Student: I want to know what makes a nanobody (VHH) better against a bacterial PIN domain-containing protein. Residues are numbered sequentially along each chain. The two starting chains are these.
Target: MKKTDFYILDTKTLISAIILPDSVARKAFDKARISGQIVVSKETLDEFNGVLVRPKFDKYIPLDLRLEIIEEFEFVVKHISPKYTITDCRDEKDNKFLELALTVKAKAIITGDKDLLTLNPYHDILIINANEFLLTN
Starting nanobody: QVQLVESGGGLVQPRGSLRLSCAASGFISSISIMSWYRQAPGKEREMVSTILRYFKSTNYSDSVKGRFTISRDNAKNTVYLHMNSLKPEDTAVYYCNARARGDSPWGQGTQVTVSS

Predicted starting complex, target first:
Amino acid sequence: MKKTDFYILDTKTLISAIILPDSVARKAFDKARISGQIVVSKETLDEFNGVLVRPKFDKYIPLDLRLEIIEEFEFVVKHISPKYTITDCRDEKDNKFLELALTVKAKAIITGDKDLLTLNPYHDILIINANEFLLTN
Amino acid sequence: QVQLVESGGGLVQPRGSLRLSCAASGFISSISIMSWYRQAPGKEREMVSTILRYFKSTNYSDSVKGRFTISRDNAKNTVYLHMNSLKPEDTAVYYCNARARGDSPWGQGTQVTVSS
């Protein structure tokens, strides 16, 4: 039996995947769901939910539908309580992705954030953008 | 509020097939996730299958994978459960559930009996 691969998408990549269904971010999101399991922590999920409900996205998707998307997202992802406290990322808000990734021994963090990308590889965890992820096997 | 009505249950022979329907009405614009559950006598209610509106994903319990298929007709606000290769162990009351904003209604259930 093959071990389940765990993937983490940062908040900006998740928002892009939802708002722009034809985007590279959405293709990466779909690939991660098909080839493995997307994981979240309370902290990463709270950030995603808080951003997705902002009025600036009204022009893309009505709020009522975005709230339904939040419910579906919470249903399809695996919820993890991180075991570590990490301060390795220059932007402290991004350390939560590293904490989650180490906890589950994630295969990859999918992000466009340069502060995270400069840490690649983080232990045995890839930190790559959506285009790079789409090229992986 | 959302109302759910199941139909299509009945008595069927082993290895037979049956199609269940769950029609939604009321405040249906708030529905995103629809599921089938079942409860056999003396057992707890268990998930059978789930279908998502936005992500269009389907999930199945291990006991029904490869035999049951969930589908959704958004125009009719109806979810179907196509059950093939039925076994006596599939005998249960089948319930439809919806996740809607601020509510999680259930249908009244439809009996499926697979003769032994």
């Amino acid at each position: 039996m093959k071990k389940t691969d765990f993937y983490i998408l940062d908040t900006k990549t998740l928002i892009s995947a939802i708002i722009l269904p034809d985007s590279v971010a959405r293709k990466a999101f779909d690939k991660a769901r098909i080839s493995g399991q997307i994981v979240v922590s309370k902290e990463t999920l709270d950030e995603f939910n808080g951003v997705l409900v902002r009025p600036k996205f009204d022009k893309y998707i009505p709020l009522d539908l975005r709230l339904e998307i939040i419910e579906e997202f919470e249903f399809v992802v695996k919820h993890i309580s991180p075991k570590y406290t990490i301060t390795d990322c220059r932007d402290e808000k991004d350390n939560k992705f590293l904490e989650l990734a180490l906890t589950v021994k994630a295969k990859a963090i999918i992000t466009g954030d340069k502060d995270l990308l400069t840490l690649n590889p983080y232990h045995d965890i890839l930190i790559i953008n959506a285009n790079e992820f789409l090229l992986t096997n | 509020q959302v109302q759910l009505v199941e139909s299509g249950g009945g008595l069927v022979q082993p290895r037979g097939s049956l199609r269940l329907s769950c029609a939604a009405s009321g405040f249906i614009s708030s529905i995103s996730i629809m599921s089938w559950y079942r409860q056999a006598p003396g057992k707890e209610r268990e998930m059978v299958s789930t279908i998502l509106r936005y992500f269009k994903s389907t999930n199945y319990s291990d006991s029904v994978k490869g035999r049951f298929t969930i589908s959704r007709d958004n125009a009719k606000n109806t979810v179907y459960l196509h059950m093939n290769s039925l076994k006596p162990e599939d005998t249960a009351v089948y319930y439809c559930n919806a996740r809607a904003r601020g509510d999680s209604p259930w249908g009244q259930g439809t009996q499926v009996t697979v003769s032994s």
How does the starting design sit?

Tutor: It sits on a helical surface of the target, mostly through CDR1 and CDR2. The binder's S32, I33, L52 and F55 lie against target E72, and I33, T50 and L52 also reach target F75. R53 forms a salt bridge with target E68, Y54 hydrogen-bonds to R26 and to the backbone of I18, and S57 hydrogen-bonds to R33. In CDR3, R101 rests on L67. Everything here, structures and effects alike, is computed by a structural model: plausible, but not confirmed by measurement.

Student: Take the mutant Y54F, S57N, both in CDR2. Y54 has those two side-chain hydrogen bonds, contact with target I69 and a backbone hydrogen bond to E72; S57 bonds to R33. Is it correct to say that it outperforms the parent sequence in binding?

Tutor: Incorrect; it is predicted to underperform, so the parent stays. F54 keeps I69 and the backbone bond but loses both side-chain hydrogen bonds, since phenylalanine has no hydroxyl. N57 still bonds to R33 and adds contact with V76. The R53–E68 salt bridge also disappears. Fewer polar links may explain the drop, though the two replacements can't be separated.

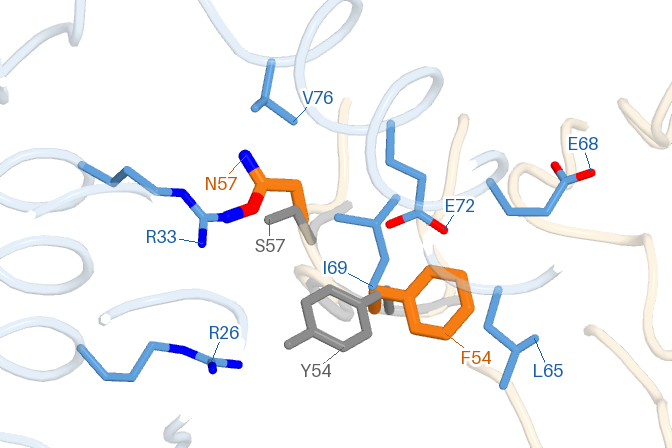
Y54F and S57N, with the old side chains gray, the new ones orange, and target residues including R26, R33, I69 and E72 blue. Only one of the repeated predictions is pictured each time, with dashes for its possible hydrogen bonds; the text follows the consensus of the predictions, so the two can differ.

Student: Next, S30G in CDR1 with R53K and S57E in CDR2. S30 only grazes target E68, R53 pairs with E68 and makes a backbone hydrogen bond to E72, and S57 bonds to R33. Does this hurt or help?

Tutor: It helps, by prediction, and becomes the new parent sequence. K53 keeps both of the old arginine's interactions, G30 makes a backbone hydrogen bond to E68, and E57 forms a salt bridge with R33. A negative side chain facing a positive one is a likely contributor, but three replacements share the credit.

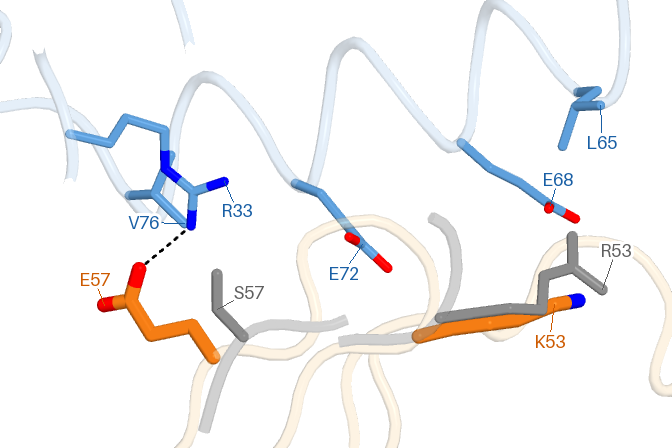
R53K and S57E beside target residues R33, E68 and E72.

Student: From that parent, Y54V in CDR2 and D103L in CDR3. Y54 now hydrogen-bonds to target E68, lies against E68, I69 and E72, and keeps its backbone bond to E72. D103 has no lasting contact with the target. What verdict for binding?

Tutor: Favourable; binding is predicted to go up, and both replacements are carried forward. Yet V54 keeps only E72, by side-chain contact and backbone bond, and L103 still touches nothing on the target. F55 also leaves F29, and R101 leaves L67. The contacts don't explain this gain.

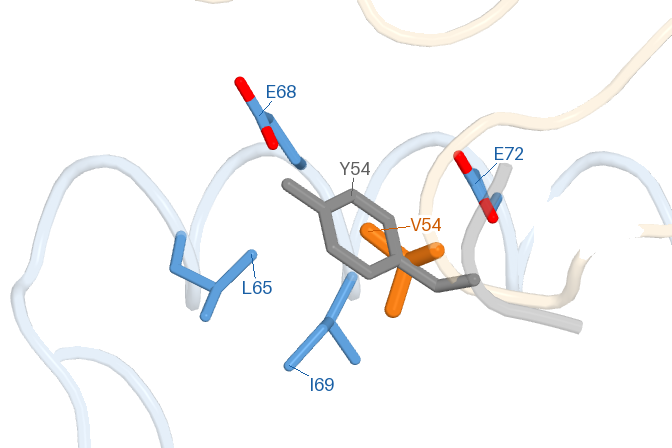
Y54V beside target residues L65, E68, I69 and E72.

Student: Now M34Y in CDR1 and V54R in CDR2. M34 makes no lasting target contact, and V54 has just E72. Does this mutant gain or lose affinity against the parent sequence?

Tutor: It is predicted to gain affinity, so it becomes the parent. R54 reaches across target L65, E68, I69 and E72, forms a salt bridge with E68 and keeps the backbone bond to E72. Y34 still doesn't touch the target. Elsewhere, R99 pairs with E71 while R101 gives up a salt bridge with D64. A long, positive side chain plausibly suits this acidic stretch, though M34Y came along with it.

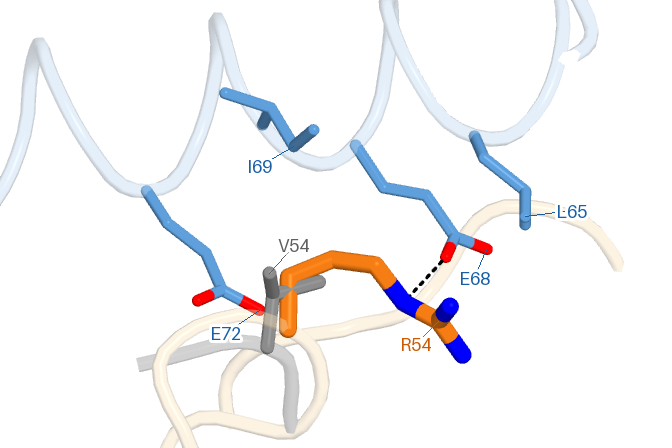
V54R beside target residues L65, E68, I69 and E72.

Student: Then I33V in CDR1 and F55K in CDR2. I33 lies against target E71, E72 and F75; F55 covers E72, F73 and V76 and makes a backbone hydrogen bond to E72. Is it correct that this outperforms the parent sequence?

Tutor: Incorrect; it is predicted to fall far short, and the parent is kept. The model can't place this mutant reliably, so there are no new contacts to read. Putting a charged lysine where an aromatic ring met F73 and V76 is a plausible problem, but I33V changed too.

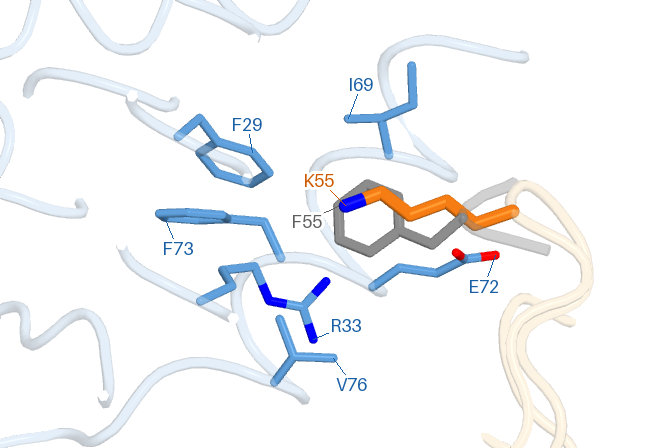
F55K laid onto the parent's pose, near target residues E72, F73 and V76.

Student: What about R54L with E57S, both in CDR2? R54 has its broad contacts and the E68 salt bridge, while E57 pairs with target R33. Hurt or help?

Tutor: It hurts, and the predicted loss is large; the parent remains. L54 touches the same four residues and keeps the backbone bond to E72, but the salt bridge is gone. S57 merely grazes R33. Losing two charge pairs at once is the likely cost, with no way to divide it between them.

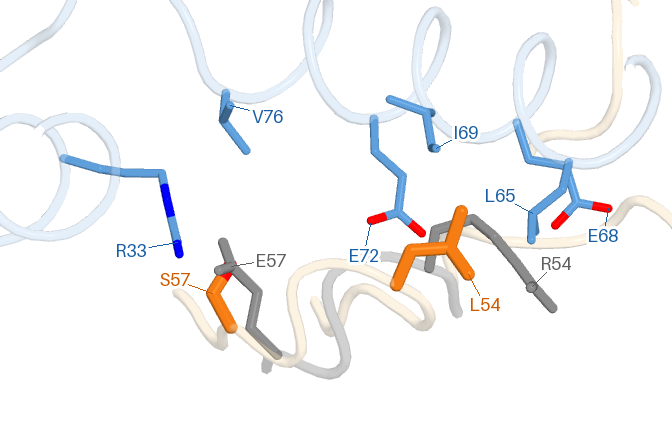
R54L and E57S near target residues R33, E68, I69 and E72.

Student: Consider G30S in CDR1 and R101G in CDR3. In the parent, G30 lightly meets target E68 and R101 lightly meets E71. Your verdict for binding?

Tutor: Unfavourable; binding is predicted to go down, and the parent stands. S30 now brushes E71, G101 makes a backbone hydrogen bond to E71, and S32 also bonds to E71. Against that, I33 leaves E71, and R99 rests on E71 without its salt bridge. That lost charge pair may matter, but the pair of replacements can't be untangled.

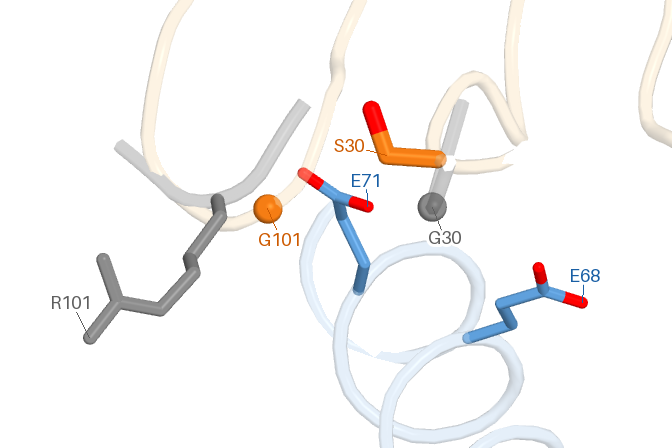
G30S and R101G near target residues E68 and E71.

Student: Back at position 54: R54I, with E57Q. The old residues hold salt bridges to target E68 and R33, and R54 also spans L65, I69 and E72. Does affinity rise or fall?

Tutor: The mutant is predicted to lose affinity, so the parent is retained. I54 still covers L65, E68, I69 and E72 and keeps the backbone bond, and Q57 hydrogen-bonds to R33. Both side chains are uncharged, so both salt bridges vanish, which probably contributes.

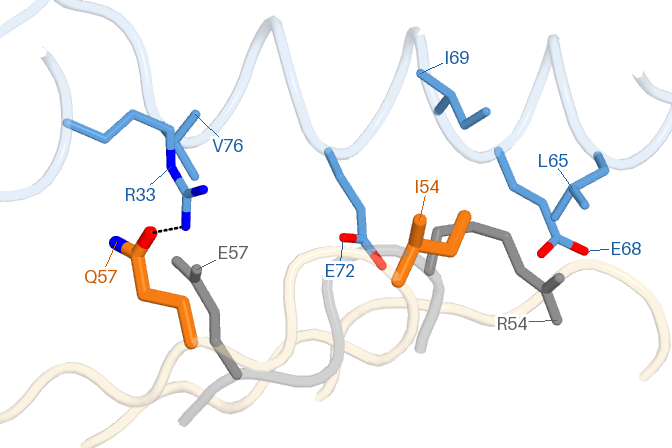
R54I and E57Q near target residues R33, E68, I69 and E72.

Student: Now S35D in CDR1 and L52Q in CDR2. S35 just reaches target F75; L52 lies against E72 and F75. Does this mutant outperform the parent sequence?

Tutor: Incorrect again; it is predicted to do far worse, and the parent is unchanged. No reliable placement emerges. Both replacements bring more polarity or charge towards F75, which may be unwelcome there, but neither is tested alone.

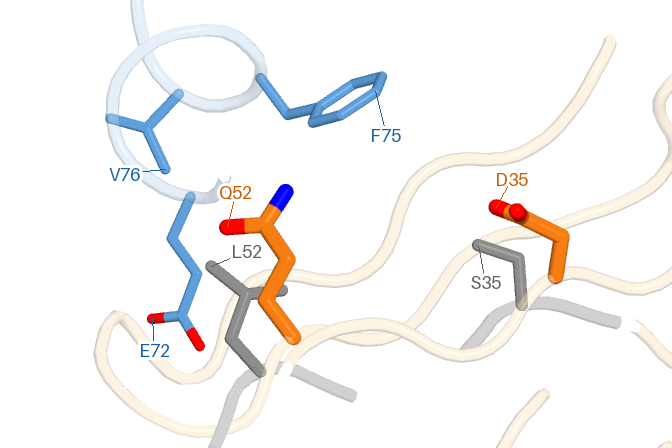
S35D and L52Q near target residues E72, F75 and V76.

Student: Suppose G30S and R101G return, now with R54V. G30 and R101 have their light contacts with target E68 and E71, and R54 has its salt bridge and wide reach. Hurt or help?

Tutor: It hurts, by prediction, and the parent holds. V54 keeps L65, E72 and the backbone bond, but loses I69 and E68, salt bridge included. S30 and G101 each brush E71; S32 bonds to E71, K53 gains contact with E68, and I33 leaves E71. Valine's small, uncharged side chain may add to the loss, but G30S and R101G already accompany a drop without it.

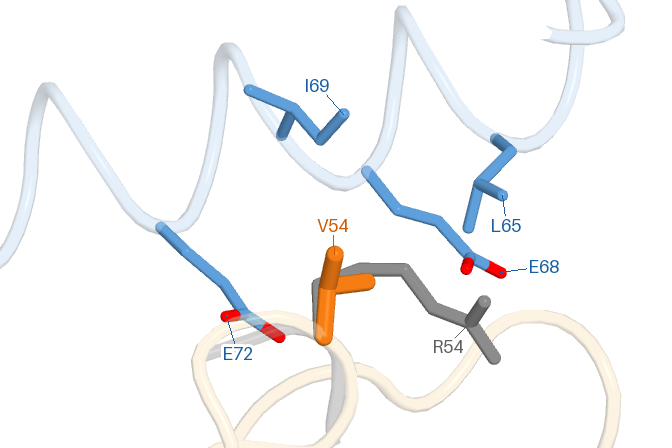
R54V near target residues L65, E68, I69 and E72.

Student: Here are three together: L52V and R54T in CDR2, R99N in CDR3. L52 meets target E72 and F75, R54 is as before, and R99 pairs with E71 and rests on F75. What verdict?

Tutor: Unfavourable; predicted binding drops a long way, and the parent stays. V52 touches E72 and V76 instead of F75. T54 keeps I69 and the backbone bond and adds a hydrogen bond to E72, while N99 touches only E71. G30 gains a backbone bond to E68 and R101 a salt bridge with D64, without rescuing the mutant. Losing the positive charges at 54 and 99 is a likely part of the cost.

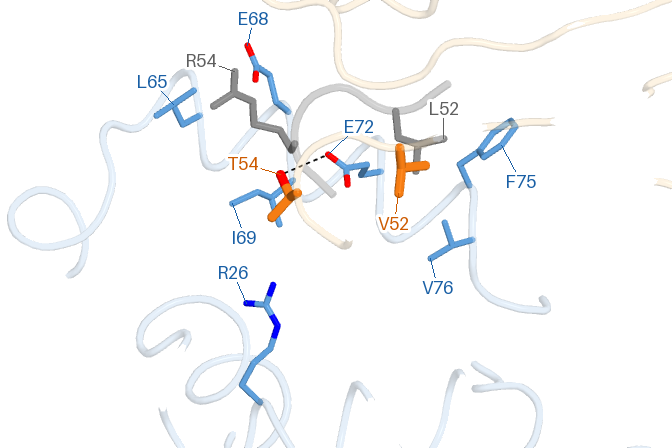
L52V and R54T near target residues E68, I69, E72 and F75.

Student: And T50S with L52Q, both in CDR2? T50 lies against target F75, L52 against E72 and F75. Gain or loss of affinity?

Tutor: A large predicted loss, so the parent is kept. Again the model finds no dependable placement. Polar glutamine in place of greasy leucine is a reasonable suspect, but T50S changes a contact residue as well.

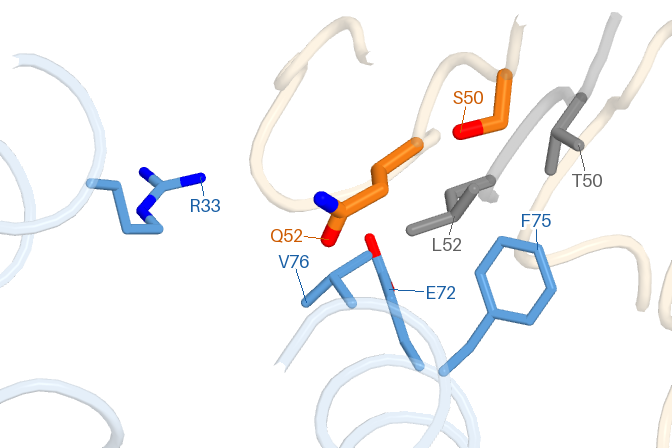
T50S and L52Q near target residues E72, F75 and V76.

Student: R54K keeps a positive charge, but it comes with R99L in CDR3. R54 pairs with target E68; R99 pairs with E71 and touches F75. Does this mutant outperform the parent sequence?

Tutor: Incorrect; it is predicted to be far weaker, and the parent remains. Its placement is unreliable. Leucine can't form a salt bridge with E71, which may be costly, but this doesn't show whether lysine alone would serve at 54.

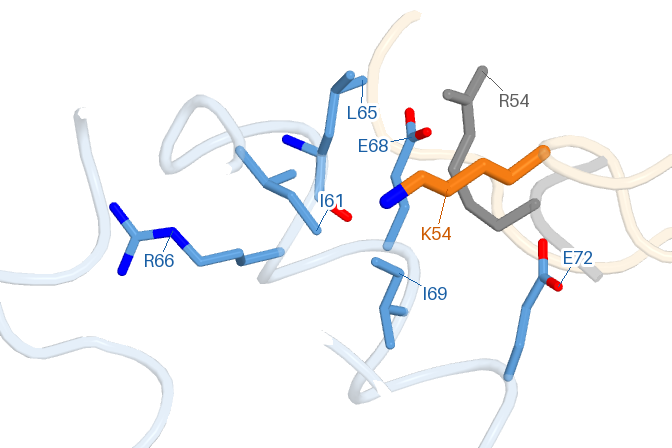
R54K laid onto the parent's pose, near target residues L65, E68, I69 and E72.

Student: Try I31L and I33V, both in CDR1. I31 has no lasting target contact; I33 meets target E71, E72 and F75. Hurt or help?

Tutor: It hurts, by prediction, and the parent stays. V33 keeps E72 and F75 but loses E71, and L31 grazes E68. K53 gains contact with E68, and R99 gains a salt bridge with E74. Valine is smaller than isoleucine, so poorer filling at 33 is possible, though I31L is mixed in.

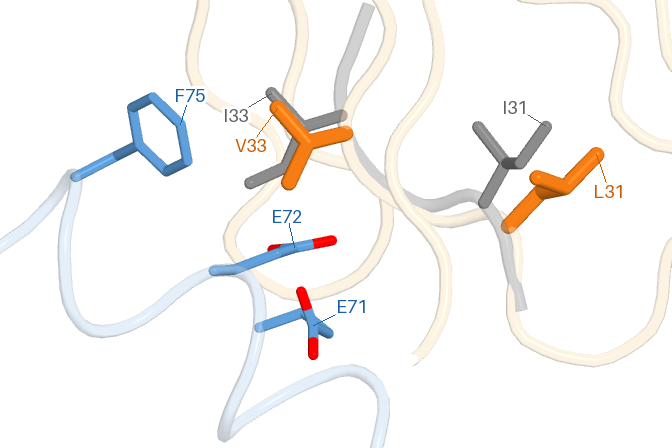
I31L and I33V near target residues E71, E72 and F75.

Student: Next, T50I in CDR2 and R99W in CDR3. T50 touches target F75, and R99 holds E71 and F75. Your verdict?

Tutor: Unfavourable; binding is predicted to fall sharply, and the parent is retained. There is no trustworthy placement. Tryptophan could offer aromatic contact but not R99's charge, a plausible weakness beside E71; T50I may contribute too.

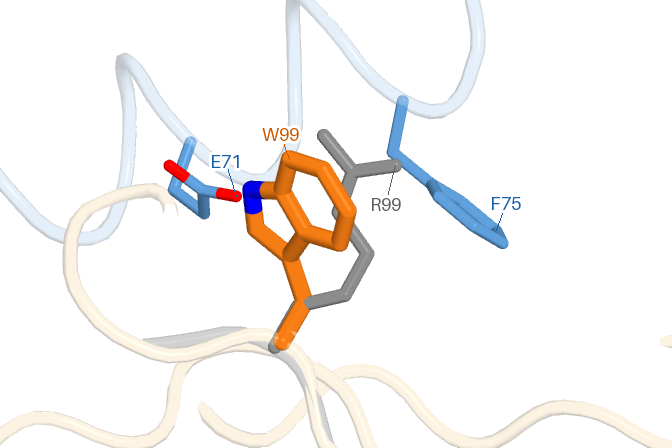
R99W laid onto the parent's pose, near target residues E71 and F75.

Student: And L52V with R54G? L52 meets target E72 and F75, and R54 has the E68 salt bridge and its broad contacts. Does affinity rise or fall?

Tutor: It falls far, by prediction, and the parent stands. The binder settles elsewhere: V52 touches target N49, G50 and V53, and G54 grazes D46. Glycine has no side chain to replace arginine's contacts, which may help loosen the original placement, but L52V is present as well.

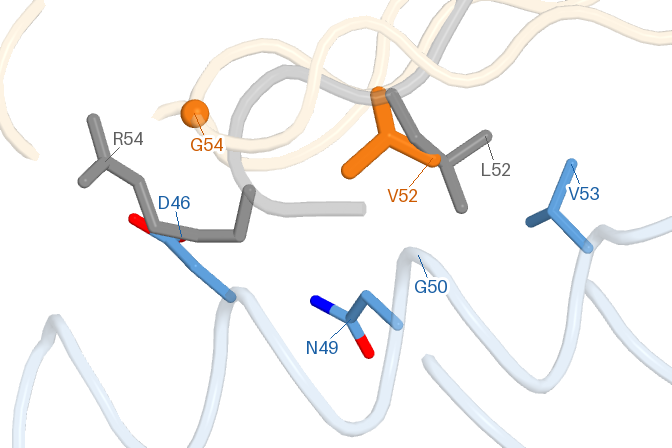
L52V and R54G in the new pose, with the old binder laid on it, near target residues D46, N49, G50 and V53.

Student: So which sequence is best overall?

Tutor: The one carrying S30G, M34Y, R53K, Y54R, S57E and D103L, predicted to bind far better than the start.
Best design: QVQLVESGGGLVQPRGSLRLSCAASGFISGISIYSWYRQAPGKEREMVSTILKRFKETNYSDSVKGRFTISRDNAKNTVYLHMNSLKPEDTAVYYCNARARGLSPWGQGTQVTVSS

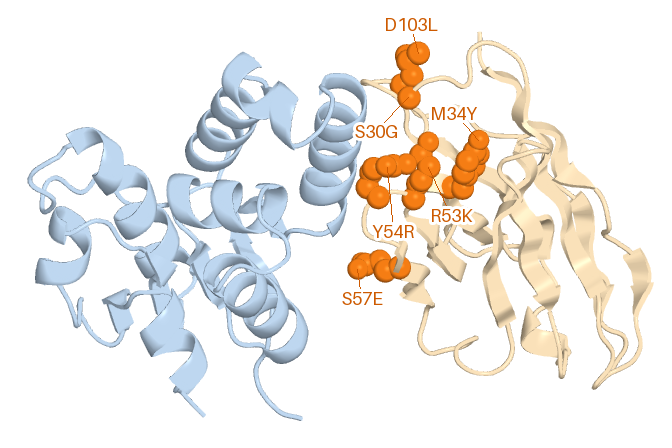
The whole complex, target pale blue and binder pale orange, with the side chains that differ from the start as orange spheres.

Student: What does this target want from a binder?

Tutor: The predictions favor matching its charges around a greasy core. At 54, arginine serves best in this series, reaching E68, I69 and E72; uncharged replacements for it all accompany losses, even when they keep much of the contact. At 53, lysine or arginine can pair with E68. At 57, glutamate suits R33, and at 99, arginine suits E71 and F75, though the replacements there never come alone.

For the core, keep isoleucine at 33, leucine at 52 and phenylalanine at 55, against E72 and the nearby F73, F75 and V76. Keep threonine at 50 too, with less certainty. Be wary of glutamine at 52, lysine at 55, and giving up the charges at 54 and 57 together. And don't just count contacts: Y54V improves the prediction while losing several.